# Designing a minibinder against a fungal deaminase domain

A phenylalanine sits among alanines on a helix near the N-terminus of the target, a CMP/dCMP-type deaminase domain-containing protein from leotiomyceta. Charged side chains, strands and loops, and a second helix complete the site. All structures and binding changes described here are computational predictions, not measurements.

Target sequence: MSSLSLNESHLAFMKAALSEARKSPPRDTNFCVGAVIVNTSTNTIIATGYTLEMPGNTHAEESALKKLATQHNTTEEGLNNVPDLASQQHAIYTTMEPCSRRLSSNKSCTDRILGQTKWLKAVYYGVGEPETFVQENTGRGKLVAAGLHVQHVPGLEDEILATAKAGHKDK

Starting minibinder: GLFDEDALRGIEDDAAFNRAFNEVLLRLARSPEGQEQMDRAIDILNERDDRRYPGAYEALRRAREARQ

Predicted structure:
């Protein structure tokens, strides 16, 4: 059995995140986004999430983290104390770059990820905003400054954008 | 399809499931038609998690259904 190359692994996990994004109910007020959390020591998906999966206008990353916390009988904050997570390396794959602001609620997905740096070490995204763009999307800089590895996974941009904007019909 | 859904769903051992799932994931990722079957593979993973953690997902489903 041949080893999967690192780029092939990134693409496979991003395609899994895209599959999650396709489950998100389309609305004109949201992007349909999907995320998977991967144990990179074992190449296993340990949690999935998609936009609006949970009540409260949730983002994909939020849903994945909250489900993982429930699996370990802890709070989202308590994930930092789970020995199985702390002993291995993990990454999150998200179809769109985590935002640094929320329209409706408490923490941005960038801030949620920043709260998990004891075990979550990398963020892979399929589509990001142009750097000059949207001031709300300074999240990439915060993640890098906190020591996380942040990397674009190319090749799926058209499919990701079509899925993300499914509720944004021509007006 | 590109993989046997019932065979994958039937694997009870976690290590064996993870190995089989990774093989399926790779196969689907390499195939131009694989993205549509990726939905089915991910559903199998989530169904397995539902059986192991039944409370975690049920409230989510009810909230989604109530919004329909």
């Amino acid at each position: 059995m041949s080893s999967l190359s690192l780029n092939e692994s990134h693409l496979a996990f991003m395609k899994a995140a895209l599959s999650e994004a396709r489950k998100s109910p389309p609305r004109d007020t949201n992007f349909c986004v999907g995320a998977v959390i991967v144990n990179t020591s074992t190449n296993t998906i340990i949690a999935t999430g998609y936009t609006l999966e949970m009540p409260g206008n949730t983002h994909a990353e939020e849903s994945a983290l909250k489900k993982l916390a429930t699996q370990h009988n802890t709070t989202e904050e308590g994930l930092n104390n789970v020995p199985d997570l702390a002993s291995q390396q993990h990454a999150i794959y998200t179809t769109m770059e985590p935002c640094s602001r929320r329209l409706s609620s408490n923490k941005s997905c960038t801030d949620r990820i920043l709260g998990q740096t004891k075990w979550l070490k990398a963020v892979y995204y399929g589509v990001g905003e142009p750097e000059t763009f949207v001031q709300e999307n300074t999240g990439r800089g915060k993640l890098v400054a906190a020591g996380l590895h942040v990397q674009h996974v190319p090749g799926l941009e058209d499919e990701i954008l079509a899925t993300a904007k499914a509720g944004h019909k021509d007006k | 399809g590109l993989f046997d859904e019932d065979a994958l769903r039937g694997i009870e051992d976690d290590a064996a499931f993870n190995r089989a799932f990774n093989e399926v994931l790779l196969r689907l990722a390499r195939s131009p038609e694989g993205q549509e079957q990726m939905d089915r593979a991910i559903d199998i993973l989530n169904e397995r998690d539902d059986r192991r953690y039944p409370g975690a997902y049920e409230a989510l489903r009810r909230a989604r259904e109530a919004r329909q």

The 68-residue binder lays helices 2 and 3 across the target's Phe13 helix, while helix 4 reaches toward the target's Met54 and Lys67. Every substitution is made in the binder, and each variant is compared with the parent sequence, the best design so far.

## 1. Asp49 to Gln

Changing Asp49 to Gln in helix 3 is predicted to strengthen binding greatly. Aspartate only grazes the target's Gln71; the longer, neutral glutamine also brushes Ile45 and Ile46. Elsewhere, binder Gln35 and Asp39 gain packing on target Arg22, and binder Ile42 on Ser19. Removing a charge beside nonpolar residues may help, though such light contacts hardly explain so large a gain. Gln49 is carried forward.

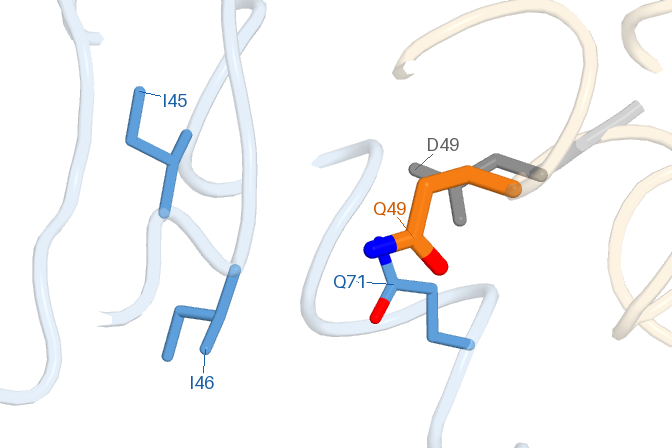
Asp49 (gray) to Gln (orange), with target Ile45, Ile46 and Gln71 in blue. The close-ups each come from a single predicted structure, whose polar contacts are dashed; a bond that most other predictions lack is treated as absent in the text.

## 2. Leu60 to Val

With Leu60 to Val in helix 4, the variant ranks better. Leucine packs on target Met54 and Lys67, valine on Glu53 and Met54. Binder Ala56 now meets Lys67, and Ala59 and Ala63 meet Met54, although Tyr57 loses its hydrogen bond to target Gln71. The shorter side chain probably lets the helix settle closer. Val60 is kept.

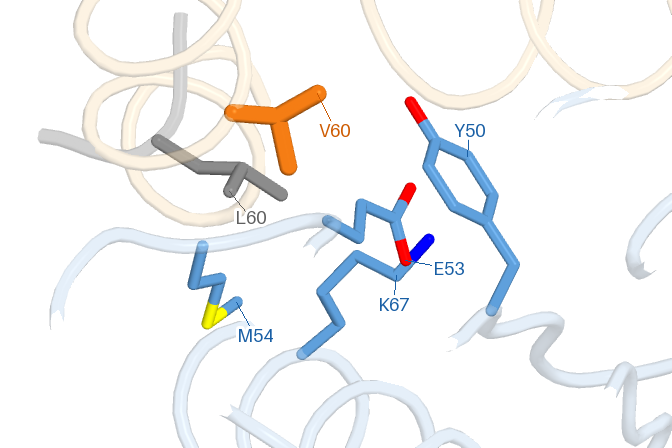
Leu60 to Val near target Glu53, Met54 and Lys67, with the old binder laid onto the new pose.

## 3. Asn22 to Phe and Ala59 to Asp

Together, Asn22 to Phe in helix 2 and Ala59 to Asp in helix 4 are predicted to strengthen binding. Position 22 trades a hydrogen bond to the backbone of target Asn43 for packing on Ser9, Phe13 and Asn43. Asp59 keeps alanine's contact with target Met54 and adds Pro55, which binder Arg62 also reaches. Aromatic packing is an attractive explanation, but neither substitution is tested alone. Both join the parent sequence.

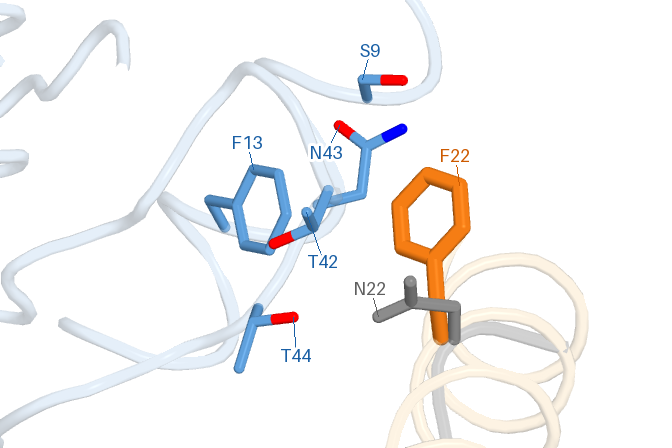
Asn22 to Phe beside target Ser9, Phe13 and Asn43.

## 4. Tyr57 to Lys

Tyr57 to Lys, in helix 4, ranks worse. The ring packs against target Lys67, whereas lysine finds no lasting partner. Binder Ala56 and Asp59 lose packing too, and a hydrogen bond that the parent makes from Gln49 to target Gln71 disappears. The ring may brace this region, and lysine additionally risks repelling Lys67. Tyr57 stays.

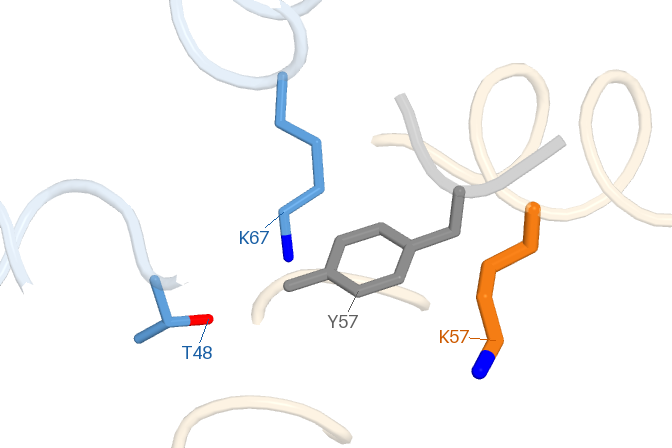
Tyr57 to Lys near target Thr48 and Lys67.

## 5. Leu25 to Glu

Replacing Leu25 with Glu in helix 2 sharply weakens predicted binding. Leucine rests on target Phe13, but the variant cannot be placed reliably on the target, so its contacts are unknown. Burying a carboxylate against a nonpolar surface is a likely cause. The parent keeps leucine.

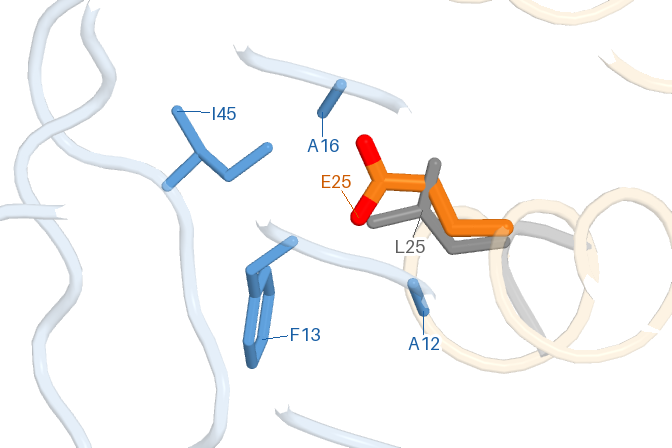
Leu25 to Glu near target Ala12, Phe13, Ala16 and Ile45, with the variant laid onto the earlier pose.

## 6. Ala29 to Phe and Asp59 to Ile

The variant combining Ala29 to Phe in helix 2 with Asp59 to Ile in helix 4 ranks worse. Phenylalanine spreads over target Glu8, Leu11, Ala12 and Lys15, but alanine's backbone hydrogen bond to Lys15 is lost. Ile59 still packs on target Met54 and Pro55, while binder Arg62 leaves Pro55 and Ala63 leaves Met54. Either substitution could be responsible, and neither is kept.

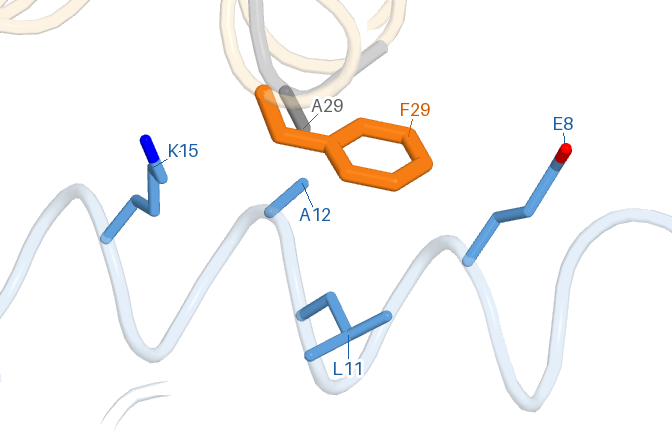
Ala29 to Phe among target Glu8, Leu11, Ala12 and Lys15.

## 7. Gln35 to Glu and Leu45 to His

Gln35 to Glu and Leu45 to His, both in helix 3, leave the ranking about level. Glu35 forms a salt bridge with target Arg22 but gives up packing on Leu18 and a hydrogen bond to the Lys15 backbone. His45 retains packing on target Ile45 and adds a hydrogen bond to its backbone. Binder Asp39 and Ile42 lose some packing, so gains and losses may cancel. The parent is unchanged.

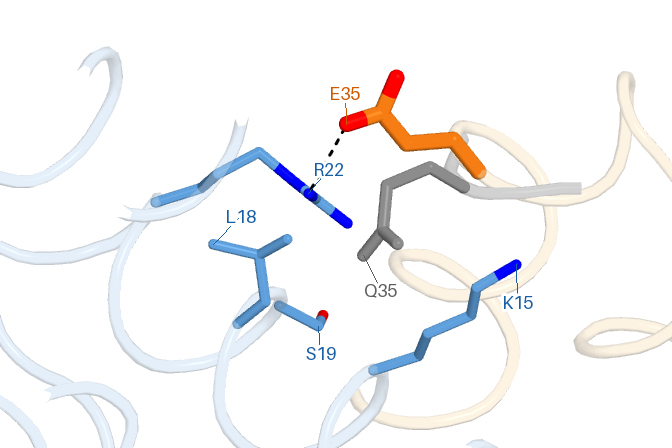
Gln35 to Glu near target Lys15, Leu18 and Arg22.

## 8. Ile42 to Met

Predicted binding hardly moves when Ile42 in helix 3 becomes Met. Both side chains pack on target Ala16, Ser19 and Glu20, and methionine also reaches Ile45. Its flexibility may offset the extra contact. Isoleucine remains.

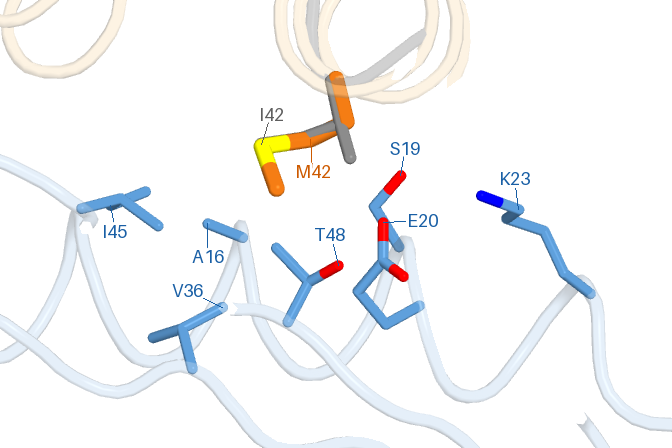
Ile42 to Met among target Ala16, Ser19, Glu20 and Ile45.

## 9. Gln35 to Glu

On its own, Gln35 to Glu ranks about the same as the parent. The salt bridge to target Arg22 again replaces the Lys15 and Leu18 contacts. Glutamate also lies near the like charge of target Glu159, which may further erode the benefit. Gln35 is retained.

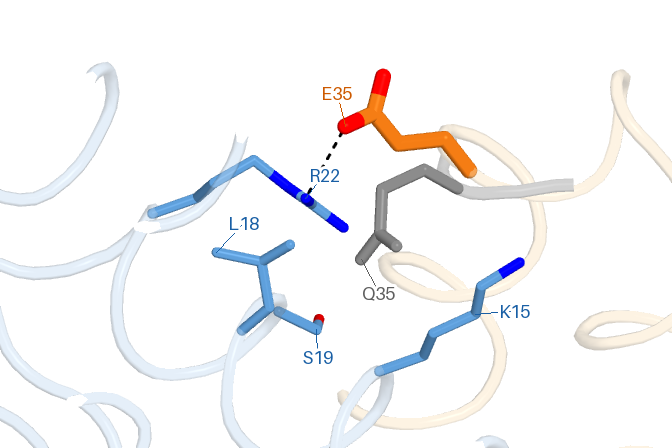
Gln35 to Glu beside target Lys15, Leu18, Ser19 and Arg22.

## 10. Gly55 to Glu

Gly55 to Glu, in helix 4, makes little difference to the ranking. Either residue merely skims target Thr70, so the added side chain appears to have nothing to grip. It is not adopted.

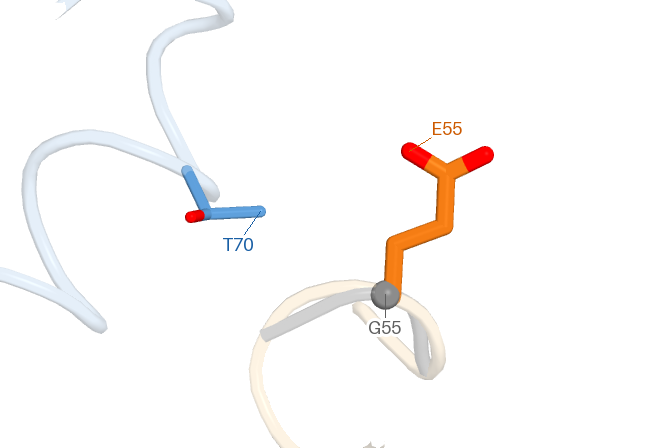
Gly55 to Glu near target Thr70.

## 11. Tyr53 to Leu

Tyr53 to Leu, in the loop before helix 4, is predicted to weaken binding. Tyrosine packs on target Gln71, and leucine adds Lys67 and Thr70. However, binder Gln49 switches its hydrogen bond from Gln71 to the target Ile45 backbone, Ala56 leaves target Lys67, and Asp59 leaves Met54. These losses echo variant 4, suggesting that both tyrosines help seat their neighbours. Tyr53 stays.

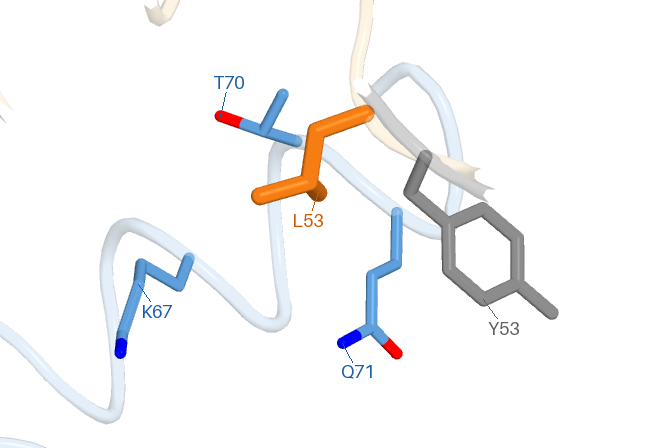
Tyr53 to Leu near target Lys67, Thr70 and Gln71.

## 12. Leu45 to His

Leu45 to His alone ranks roughly level with the parent. Histidine again packs on target Ile45 and hydrogen-bonds to its backbone. Binder Ala29 and Ser31 gain contacts, while Ile42 loses target Glu20. The new bond may only repay the cost of stripping water from a polar ring. Leucine is kept.

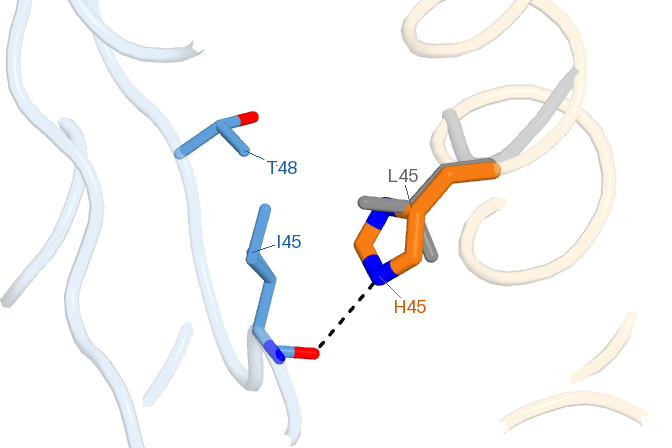
Leu45 to His beside target Ile45 and Thr48.

## 13. Glu58 to Ala

Trimming Glu58 to Ala in helix 4 has no clear effect on predicted binding. Neither residue makes a persistent target contact, so the charge seems dispensable. The parent stands.

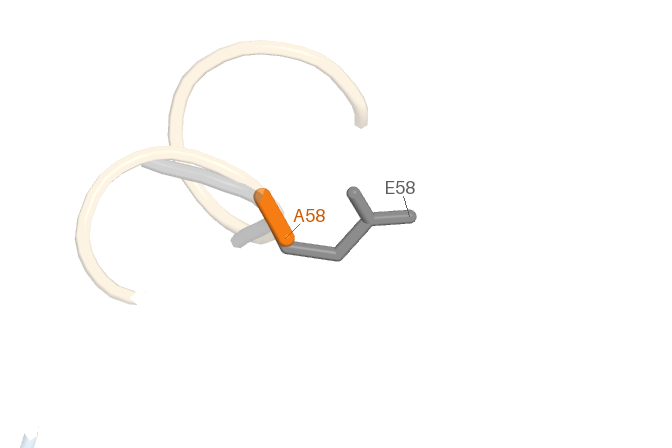
Glu58 to Ala, with no target residue close enough to draw.

## 14. Val24 to Thr

The ranking is essentially unchanged by Val24 to Thr in helix 2. Unlike neighbouring Leu25, this position has no stable hold on the target with either side chain, which probably explains its tolerance of a polar group. Valine remains.

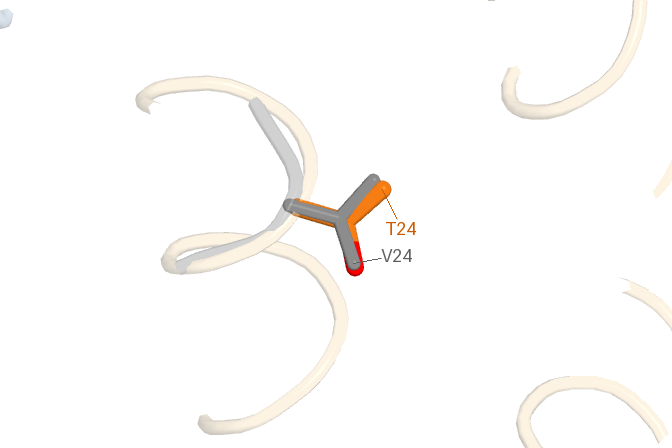
Val24 to Thr, with no target residue within drawing range.

## 15. Glu36 to Ser

Glu36 to Ser, in helix 3, ranks much like the parent. Glutamate only grazes target Arg22; serine loses that touch, and binder Gln35 stops packing there. Those contacts apparently contribute little. The substitution is not carried forward.

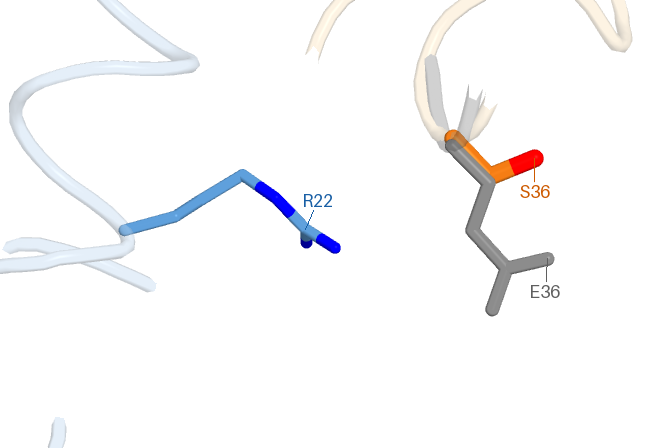
Glu36 to Ser near target Arg22.

## 16. Phe22 to His and Tyr57 to Asp

Pairing Phe22 to His with Tyr57 to Asp is predicted to weaken binding. His22 keeps target Asn43 but loses Ser9 and Phe13. Asp57 loses target Lys67 despite its opposite charge, and binder Gln49, Ala56 and Asp59 shed the same contacts as in variant 4. Both replacements at position 57 therefore point to the ring's packing, although the effect of His22 cannot be separated. Neither substitution is kept.

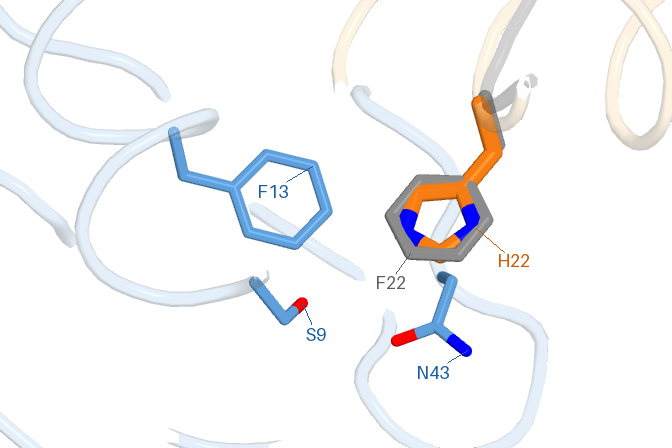
Phe22 to His beside target Ser9, Phe13 and Asn43.

## The final design

The best design is variant 3, carrying Phe22, Gln49, Asp59 and Val60. It ranks far better than the start, and its interface is predicted with confidence.

Final sequence: GLFDEDALRGIEDDAAFNRAFFEVLLRLARSPEGQEQMDRAIDILNERQDRRYPGAYEDVRRAREARQ

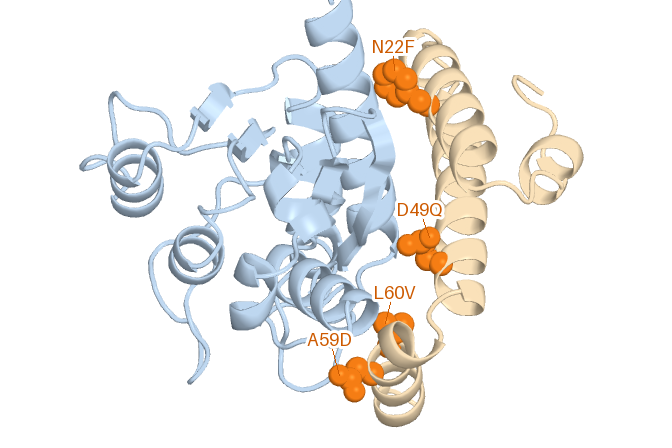
The final complex, with the target pale blue, the binder pale orange and the substituted side chains as orange spheres.

## What this target wants from a binder

The predictions favor nonpolar cover for target Phe13, supplied by binder Leu25 and Phe22, though the latter's contribution is never isolated. They favor neutral glutamine over aspartate at binder position 49, compact valine over leucine at 60, and tyrosines at 53 and 57 against target Gln71 and Lys67. Salt bridges from binder Arg30, Asp39 and Asp43 to target Glu8, Arg22 and Lys23 appear in both the starting and final models but remain untested.

Binder positions 24, 35, 36, 42, 45, 55 and 58 tolerate the substitutions tried, without clear gain. The predictions argue most strongly against glutamate at 25, and also against lysine at 57 or leucine at 53. A side chain with more contacts of its own is not necessarily an improvement, especially when its neighbours lose theirs.